# Reading a nanobody interface through its mutants

The starting design was a 116-residue nanobody modelled against a bacterial protein of the polyketide cyclase / dehydrase and lipid transport family. All structures and binding effects described here were computed, and only experiments could confirm them.

Target: MKRFDVKGVELQVDMKRAFAYIADPTNLPQWTSAFASVTKSGAVLRTPNGEVEIGLSVPSSEEQGTIDWIMTFPDGSVASAFSRLVPIDSKSCVFTFVLTLPPVPLEQLEGALEAQAQTLTEELNKLKELLEHEA

Starting design: QLQLVESGGGLVQAGGSLRLSCTASGSTALGGWFRQGPGKEREFVAVINLISGNTYYVDSVKGRFTISRDNAKNTLYLQMNSLKSEDTAVYYCAAGLFVYRGYDYWGKGTRVTVSS

In silico complex, binder last:
């Protein structure tokens, strides 16, 4: 079973523009499937029958191109995701995203990473469409 | 505490079909099926992201099993077609409240026996 996955997408926009859009968490509902809205204190996630408020912190560094995603759930548990923008040239960059497993027994996580990776691929393609249509 | 209750297990002849159901006591964002055959470790069967609709299956059941949902009823299904004796197992439902955390809850299982 895979213990991690890495997804990436090439963006035909300059690094500065890509970073400004992605690092702004108010844009999450535009390109992600699970975020319904973002508030001052966190975010609201969709569920099939409603919405759940979570804590969200997005520590980032434009100099390093890093954007981290820290979610705090109502029971106090935390999930993290890690991403980075890397310039290719003055008009394009690569956005990468690392998915890791939560700290639970691996046999209880099988399939979940694969379903999340498929969803992330769709989300990254949506992000690419949004950013490139504005360029 | 979220509760998961499986049903629909039973005795079926090889080549036959069964549909398993799993009803959750509340809303979930990730749903899955696992199974444990005699003398074997529990193994993954299928998963669905209940928000995006994306699914994933273990290779041995692809084309024969279909995971699906009725979100209004908080219910997952596993349609099992073209059953084989090696599908004999206790089938367990698993669920997660958030897609980003994996499975948080497990049912007690329902037995499926495939006879030749």
């Amino acid at each position: 079973m895979k213990r991690f996955d890495v997804k990436g997408v090439e963006l035909q926009v300059d690094m500065k523009r890509a970073f400004a859009y992605i690092a702004d968490p108010t844009n999450l509902p535009q390109w992600t499937s699970a975020f319904a809205s973002v508030t001052k204190s966190g975010a609201v996630l969709r569920t099939p029958n409603g919405e759940v408020e979570i804590g969200l912190s997005v520590p980032s560094s434009e100099e390093q191109g890093t954007i981290d995603w820290i979610m705090t759930f109502p029971d106090g548990s935390v999930a993290s995701a890690f991403s980075r923008l890397v310039p290719i040239d003055s008009k394009s960059c690569v956005f990468t995203f690392v998915l890791t497993l939560p700290p639970v027994p691996l046999e209880q996580l099988e399939g979940a990473l694969e379903a999340q990776a498929q969803t992330l691929t769709e989300e990254l393609n949506k992000l690419k469409e949004l950013l490139e249509h504005e360029a | 505490q979220l509760q998961l209750v499986e049903s629909g297990g039973g005795l079926v002849q090889a080549g036959g079909s069964l549909r398993l159901s799993c009803t959750a006591s509340g809303s979930t964002a990730l749903g899955g099926w696992f199974r444990q055959g005699p003398g074997k470790e529990r193994e993954f069967v299928a998963v669905i992201n209940l928000i995006s609709g994306n699914t994933y299956y273990v290779d041995s059941v692809k084309g024969r099993f279909t995971i699906s949902r009725d979100n209004a009823k908080n219910t997952l299904y596993l349609q099992m077609n073209s059953l084989k004796s090696e599908d004999t197992a206790v089938y367990y439902c698993a669920a997660g409240l958030f897609v980003y955390r994996g499975y948080d809850y497990w049912g007690k299982g329902t037995r499926v026996t495939v006879s030749s």

Residues are numbered sequentially along each chain, without an antibody scheme. The binder's third hypervariable loop, CDR3, set F98 and Y100 against a hydrophobic patch that included target A34, L45, M71 and F73. Its CDR2 hydrogen-bonded to T119 on a target helix and rested against the target loop around P48. Binder framework residues F44 and V47 covered target G111, at the start of that helix.

Each mutant was made from, and compared with, the best design so far, called the reference.

## 1. N49→D

Binder N49, at the start of CDR2, hydrogen-bonded to target T119. The predicted binding outlook for N49→D was strongly positive, and this mutant became the reference.

Aspartate kept the bond and added a negative charge. Binder L50 gained packing on target P48, while binder I51 traded target S33 and T47 for A34. A charged acceptor may have suited the threonine hydroxyl, though the wider repacking could also have mattered.

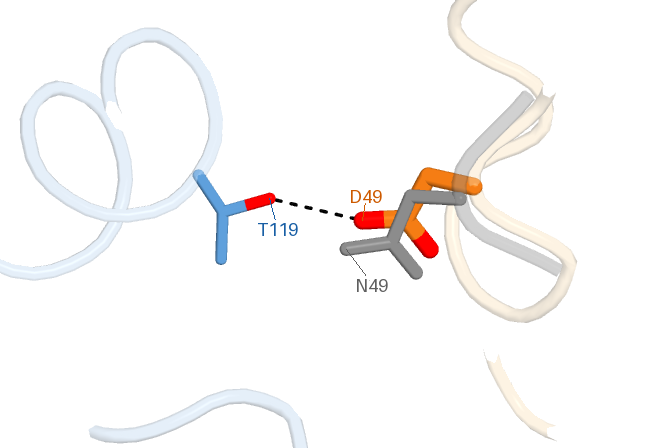
N49→D beside target T119, with the old side chain gray, the new one orange and target residues blue. Here and below, any dashes link polar atoms that lie close in one sampled model; the text counts only contacts that most of the models share.

## 2. V47→A and Y100→W

Binder V47 lay against target G111. In this reference, binder Y100 had shifted toward target L99 and the helix, hydrogen-bonding with Q116, L120 and E123. Once both mutations were included, binding was expected to fall far below that of the reference.

Alanine still reached target G111, and tryptophan settled on target A34, L45 and F73 without the tyrosine's hydrogen bonds. Either the bulkier ring or the trimmed framework side chain could have been responsible.

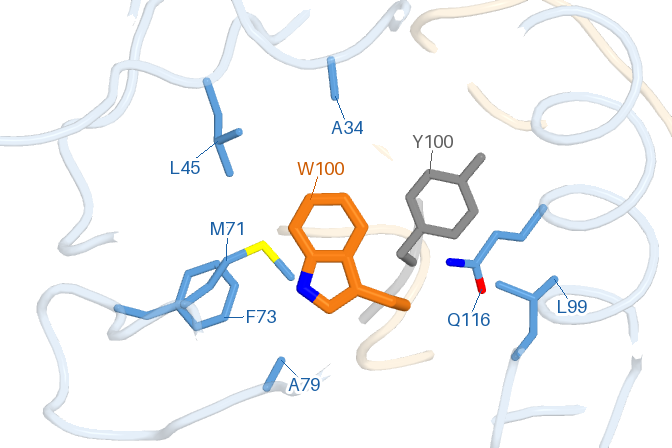
Y100→W among target A34, L45, M71, F73, L99 and Q116.

## 3. N54→S, Y100→F and R101→L

In CDR2, N54 touched target Q118 and hydrogen-bonded to E122. In CDR3, Y100 lay along the helix, while R101 met target F73 and S77 and formed a salt bridge with D75. Provided all three mutations were present, the binder's hold was predicted to tighten, and they were carried forward.

Serine hydrogen-bonded to target T119. Phenylalanine, lacking tyrosine's hydroxyl, nestled among target A34, L45, M71 and F73, and leucine covered target F73, S77 and P102. Nonpolar side chains plausibly matched this patch better, but no single mutation could be credited from this comparison.

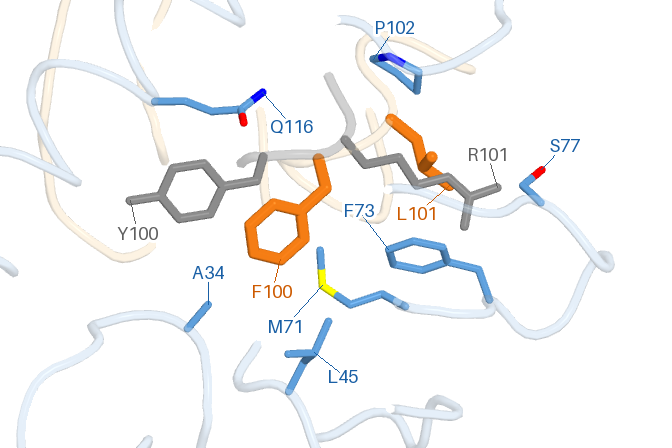
Y100→F and R101→L with target A34, L45, M71, F73, S77 and P102.

## 4. V47→E, F100→L and Y103→K

Binder V47 covered target G111, binder F100 occupied the hydrophobic patch, and Y103 in CDR3 hydrogen-bonded to target Q108 and the E110 backbone. The complex bearing these mutations was predicted to be much looser than the reference.

No reliable binding arrangement emerged. Possible costs included a negative charge near target E110 and the removal of both aromatic rings.

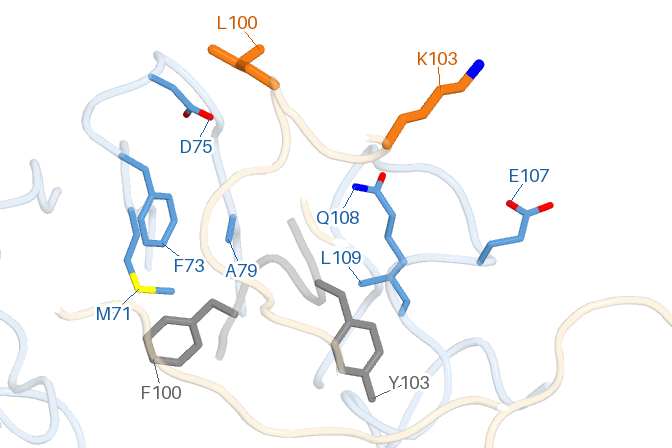
F100→L and Y103→K laid onto the reference pose, near target M71, F73, Q108 and L109.

## 5. G102→Q

G102 in CDR3 only grazed target Q108, L109 and A112. G102→Q probably left the binder attached far less tightly, according to the prediction.

The mutant could not be placed with confidence. Glycine may have allowed a backbone turn or a close approach that glutamine could not.

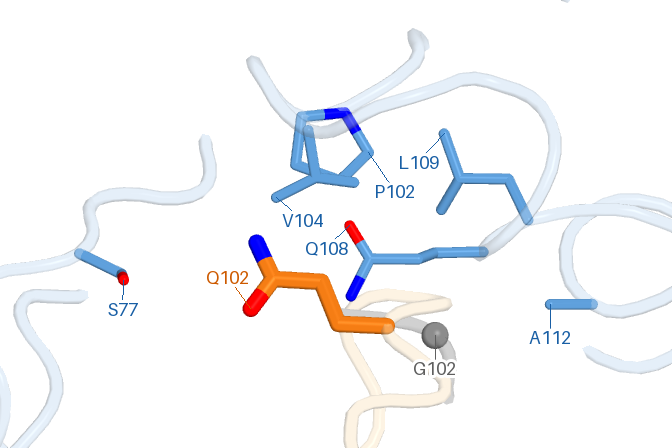
G102→Q overlaid on the reference pose, beside target Q108, L109 and A112.

## 6. S54→G and F100→D

Binder S54 hydrogen-bonded to target T119, and binder F100 touched target A34, L45, M71 and F73. With S54→G and F100→D on the binder, computed affinity dropped sharply.

Glycine lost the serine's bonds. Aspartate kept only F73 from the patch and bonded to target Q116, which lost its bond to the binder's V99 backbone. Placing a charge among nonpolar residues was probably costly, although the serine's removal may have contributed.

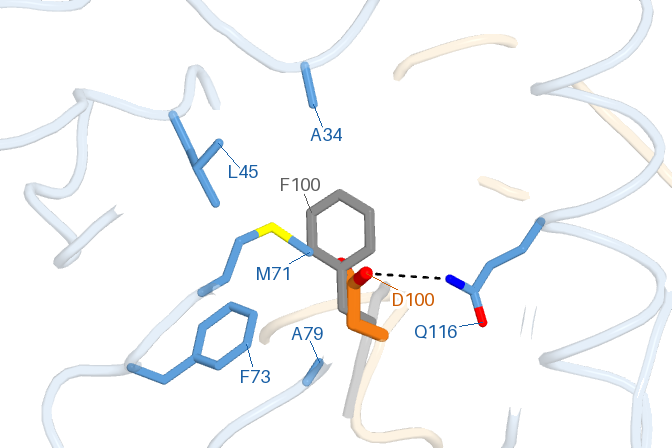
F100→D with target A34, L45, M71, F73 and Q116.

## 7. L101→R

Binder L101 rested on target F73, S77 and P102, and this mutation restored the original arginine. The modelled binding outlook was strongly negative.

The salt bridge to target D75 returned, but binder F98, V99 and F100 lost contacts with target P74, Q116 and A34, respectively. This isolated leucine's advantage in the reference: an exposed ion pair apparently could not repay the disturbed packing along CDR3.

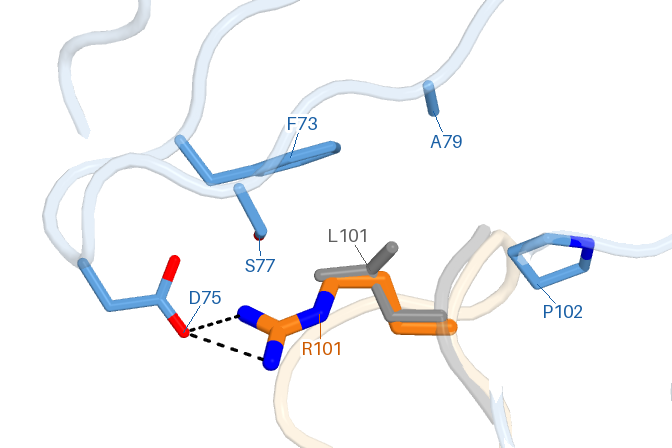
L101→R beside target F73, D75, S77 and P102.

## 8. L30→A, D49→E and T55→P

L30 in CDR1 brushed target A112. In CDR2, D49 bonded to target T119, and the T55 backbone to target Q118. Once these mutations were considered together, binding was expected to decrease greatly.

No dependable pose was found. Proline restricts the backbone and lacks an amide hydrogen, while glutamate reaches farther than aspartate, so either might have unsettled CDR2.

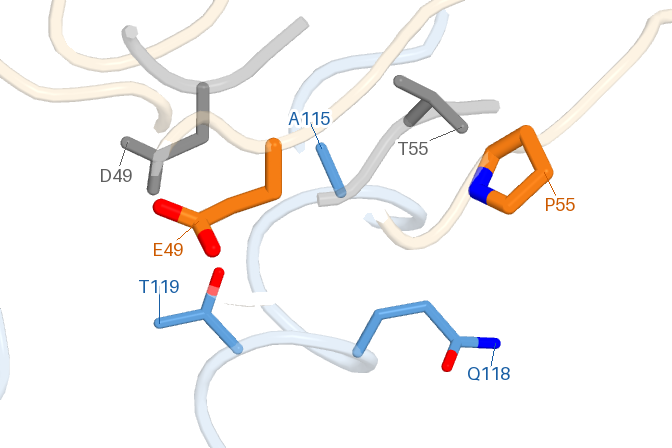
D49→E and T55→P with target A115, Q118 and T119.

## 9. T55→H, L97→P and F98→G

The binder's T55 backbone bonded to target Q118. In CDR3, L97 had no persistent target partner, whereas F98 lay on target L45, V52, F73 and P74. With all three mutations present, the binder's hold was predicted to loosen severely.

Its placement became uncertain. Removing the ring and putting proline beside glycine plausibly sacrificed both packing and loop shape.

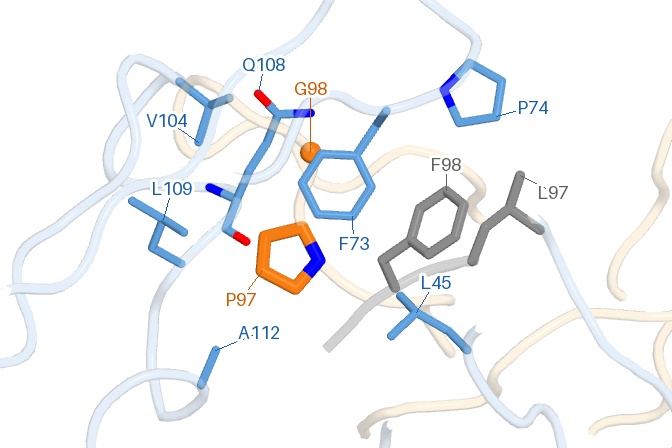
F98→G and L97→P superimposed on the reference pose, with target L45, F73, P74 and L109.

## 10. D49→N, F100→W and L101→R

Binder D49 bonded to target T119, while binder F100 and L101 shared the surface around target F73. The modelled complex carrying these mutations was likely far looser than the reference.

Asparagine scarcely reached target T119, tryptophan shifted to target F73 and P102, and arginine paired with target D75. Since L101→R alone had been damaging, the other mutations could not be judged separately.

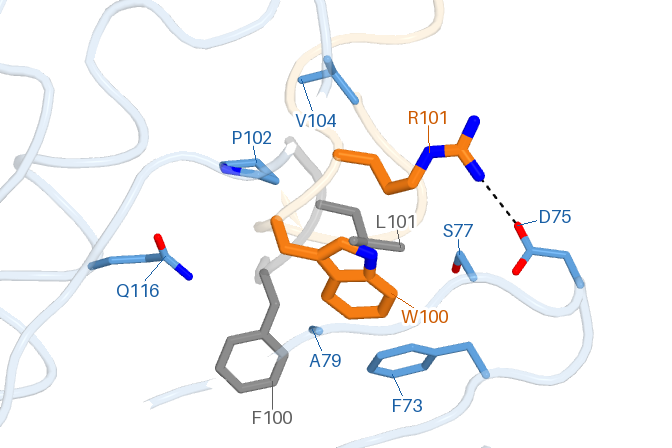
F100→W and L101→R near target F73, D75, S77 and P102.

## 11. A29→F

A29 in CDR1 made glancing contact with target P48. In the prediction, A29→F left the binder gripping the target much less tightly.

No convincing pose remained. The light contact may have marked a narrow gap with no room for a phenyl ring.

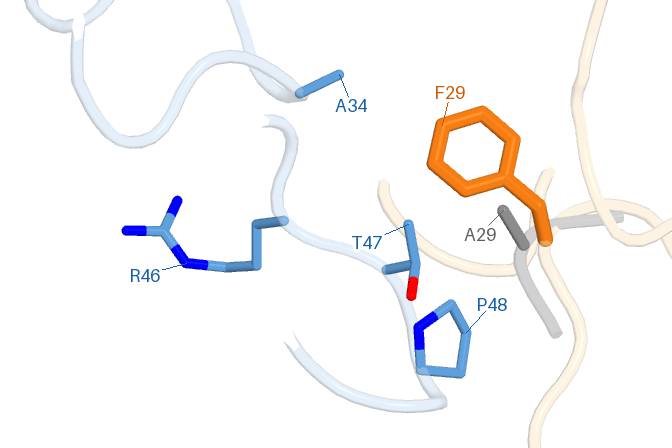
A29→F beside target A34, R46, T47 and P48.

## 12. Y56→S

Binder Y56, at the end of CDR2, leaned on target E114. For the Y56→S mutant, predicted affinity fell far below that of the reference.

Serine hardly reached the glutamate. It retained a hydroxyl, suggesting that the ring's length and broad surface were what had mattered.

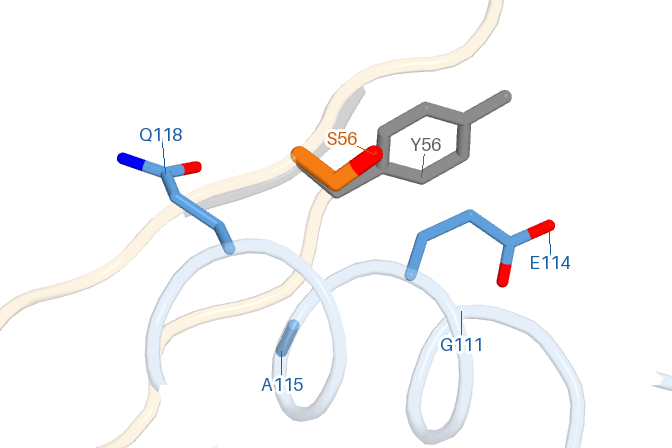
Y56→S with target G111, E114, A115 and Q118.

## 13. I51→F

I51 in CDR2 fitted against target S33, R46, T47 and P48. The computed outlook for binding with I51→F was very unfavorable.

Phenylalanine kept all but S33. Binder S27 also lost its bond to the target's N49 backbone, and binder F100 lost target L45, suggesting that the larger side chain shifted the nanobody's seating.

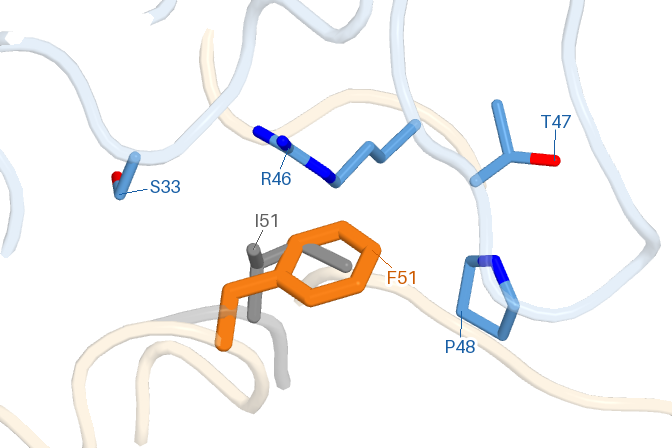
I51→F against target S33, R46, T47 and P48.

## 14. S52→N, F98→L and Y103→K

S52 in CDR2 bonded to target T119, binder F98 covered the patch near target V52, and binder Y103 held target Q108 and E110. Once these mutations were combined, binding was expected to weaken drastically.

The mutant had no trustworthy pose. Lost aromatic packing was a plausible cause. Y103→K had also appeared in mutant 4, but neither mutant isolated it.

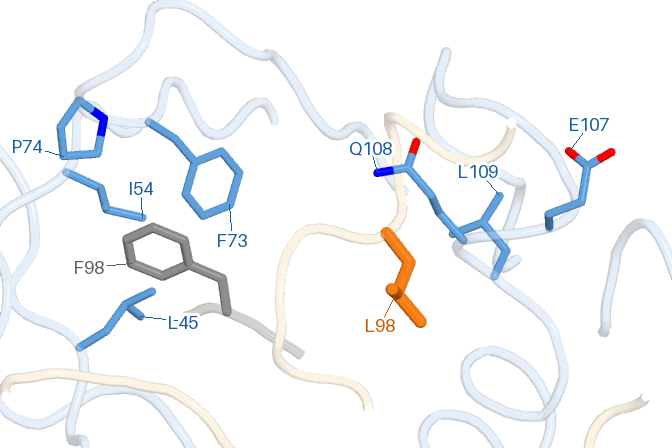
F98→L laid onto the reference pose, near target L45, F73 and P74.

## 15. V99→P

In CDR3, V99 hydrogen-bonded through its backbone to target Q116. With proline there, the binder's hold was predicted to loosen greatly.

Proline made no lasting target contact, binder I51 lost target P48, and binder F100 lost target A34. The rigid ring may have distorted CDR3, with effects beyond the missing bond.

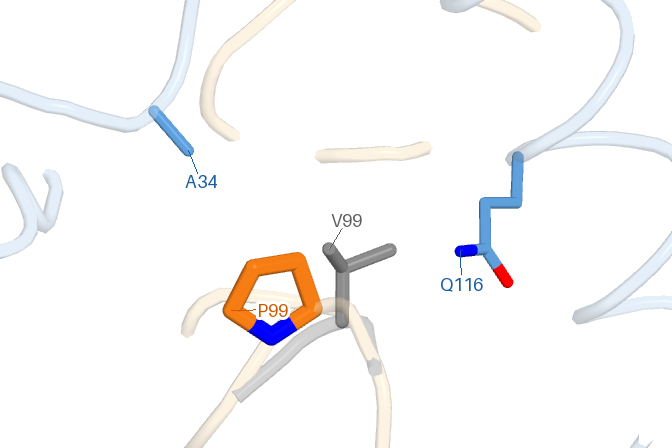
V99→P with target A34 and Q116.

## 16. Y56→H

Binder Y56 rested its ring against target E114. The complex bearing Y56→H was predicted to be about as tight as the reference, which was retained.

Histidine preserved that packing, although binder Y103 lost a backbone hydrogen bond to target Q108. Alongside the serine result, this suggested that a flat ring mattered more than tyrosine specifically.

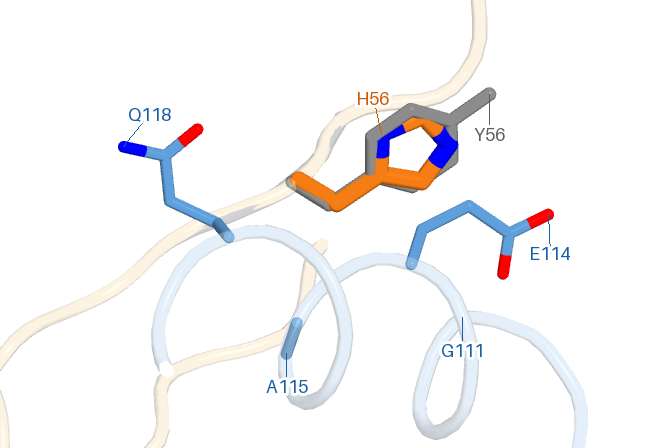
Y56→H beside target G111, E114, A115 and Q118.

## 17. L97→R and V99→Q

Binder L97 lacked a stable target contact, and the binder's V99 backbone bonded to target Q116. Together, the mutations probably left the modelled binder holding more tightly, and this mutant became the reference.

Arginine found no steady partner, and glutamine only skimmed target A34. The Q116 bond disappeared, as did the bond from binder D49 to target T119, so neither appeared indispensable. The contacts did not explain the gain.

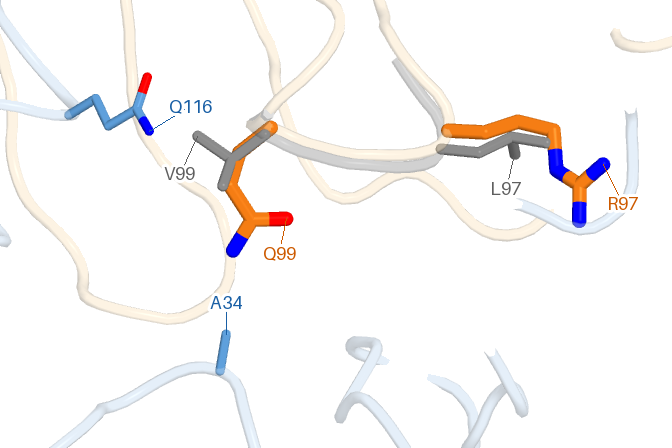
V99→Q and L97→R with target A34 and Q116.

## The resulting design and what the target favored

Mutant 17 was the best overall, carrying N49→D, N54→S, L97→R, V99→Q, Y100→F and R101→L. Its interface was modelled with confidence, and its predicted binding was far better than the starting design's.

Final design: QLQLVESGGGLVQAGGSLRLSCTASGSTALGGWFRQGPGKEREFVAVIDLISGSTYYVDSVKGRFTISRDNAKNTLYLQMNSLKSEDTAVYYCAAGRFQFLGYDYWGKGTRVTVSS

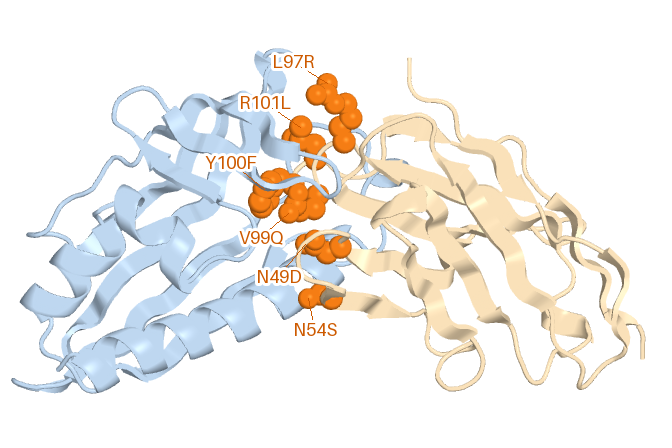
The whole final complex, with the target pale blue, the binder pale orange and side chains that differ from the start as orange spheres.

The predictions favored nonpolar coverage of the patch around target L45, M71 and F73, supplied by phenylalanines at binder positions 98 and 100 and leucine at 101. Leucine had the cleanest evidence, outperforming arginine despite arginine's salt bridge.

Along the target helix, they favored a ring at binder position 56 against target E114, and aspartate over asparagine at binder position 49, even though its hydrogen bond did not persist. The best design also used small hydroxyl side chains at 52 and 54 to engage target T119, and tyrosine at 103 to hold target Q108 and E110. Binder R97 and Q99 were supported only as a pair.

The predictions argued against added bulk at binder positions 29, 51 and 102, a short side chain at 56, and proline at 99. Less certainly, because other mutations came with them, they disfavored tryptophan or aspartate at 100 and the loss of the rings at 98, 100 and 103.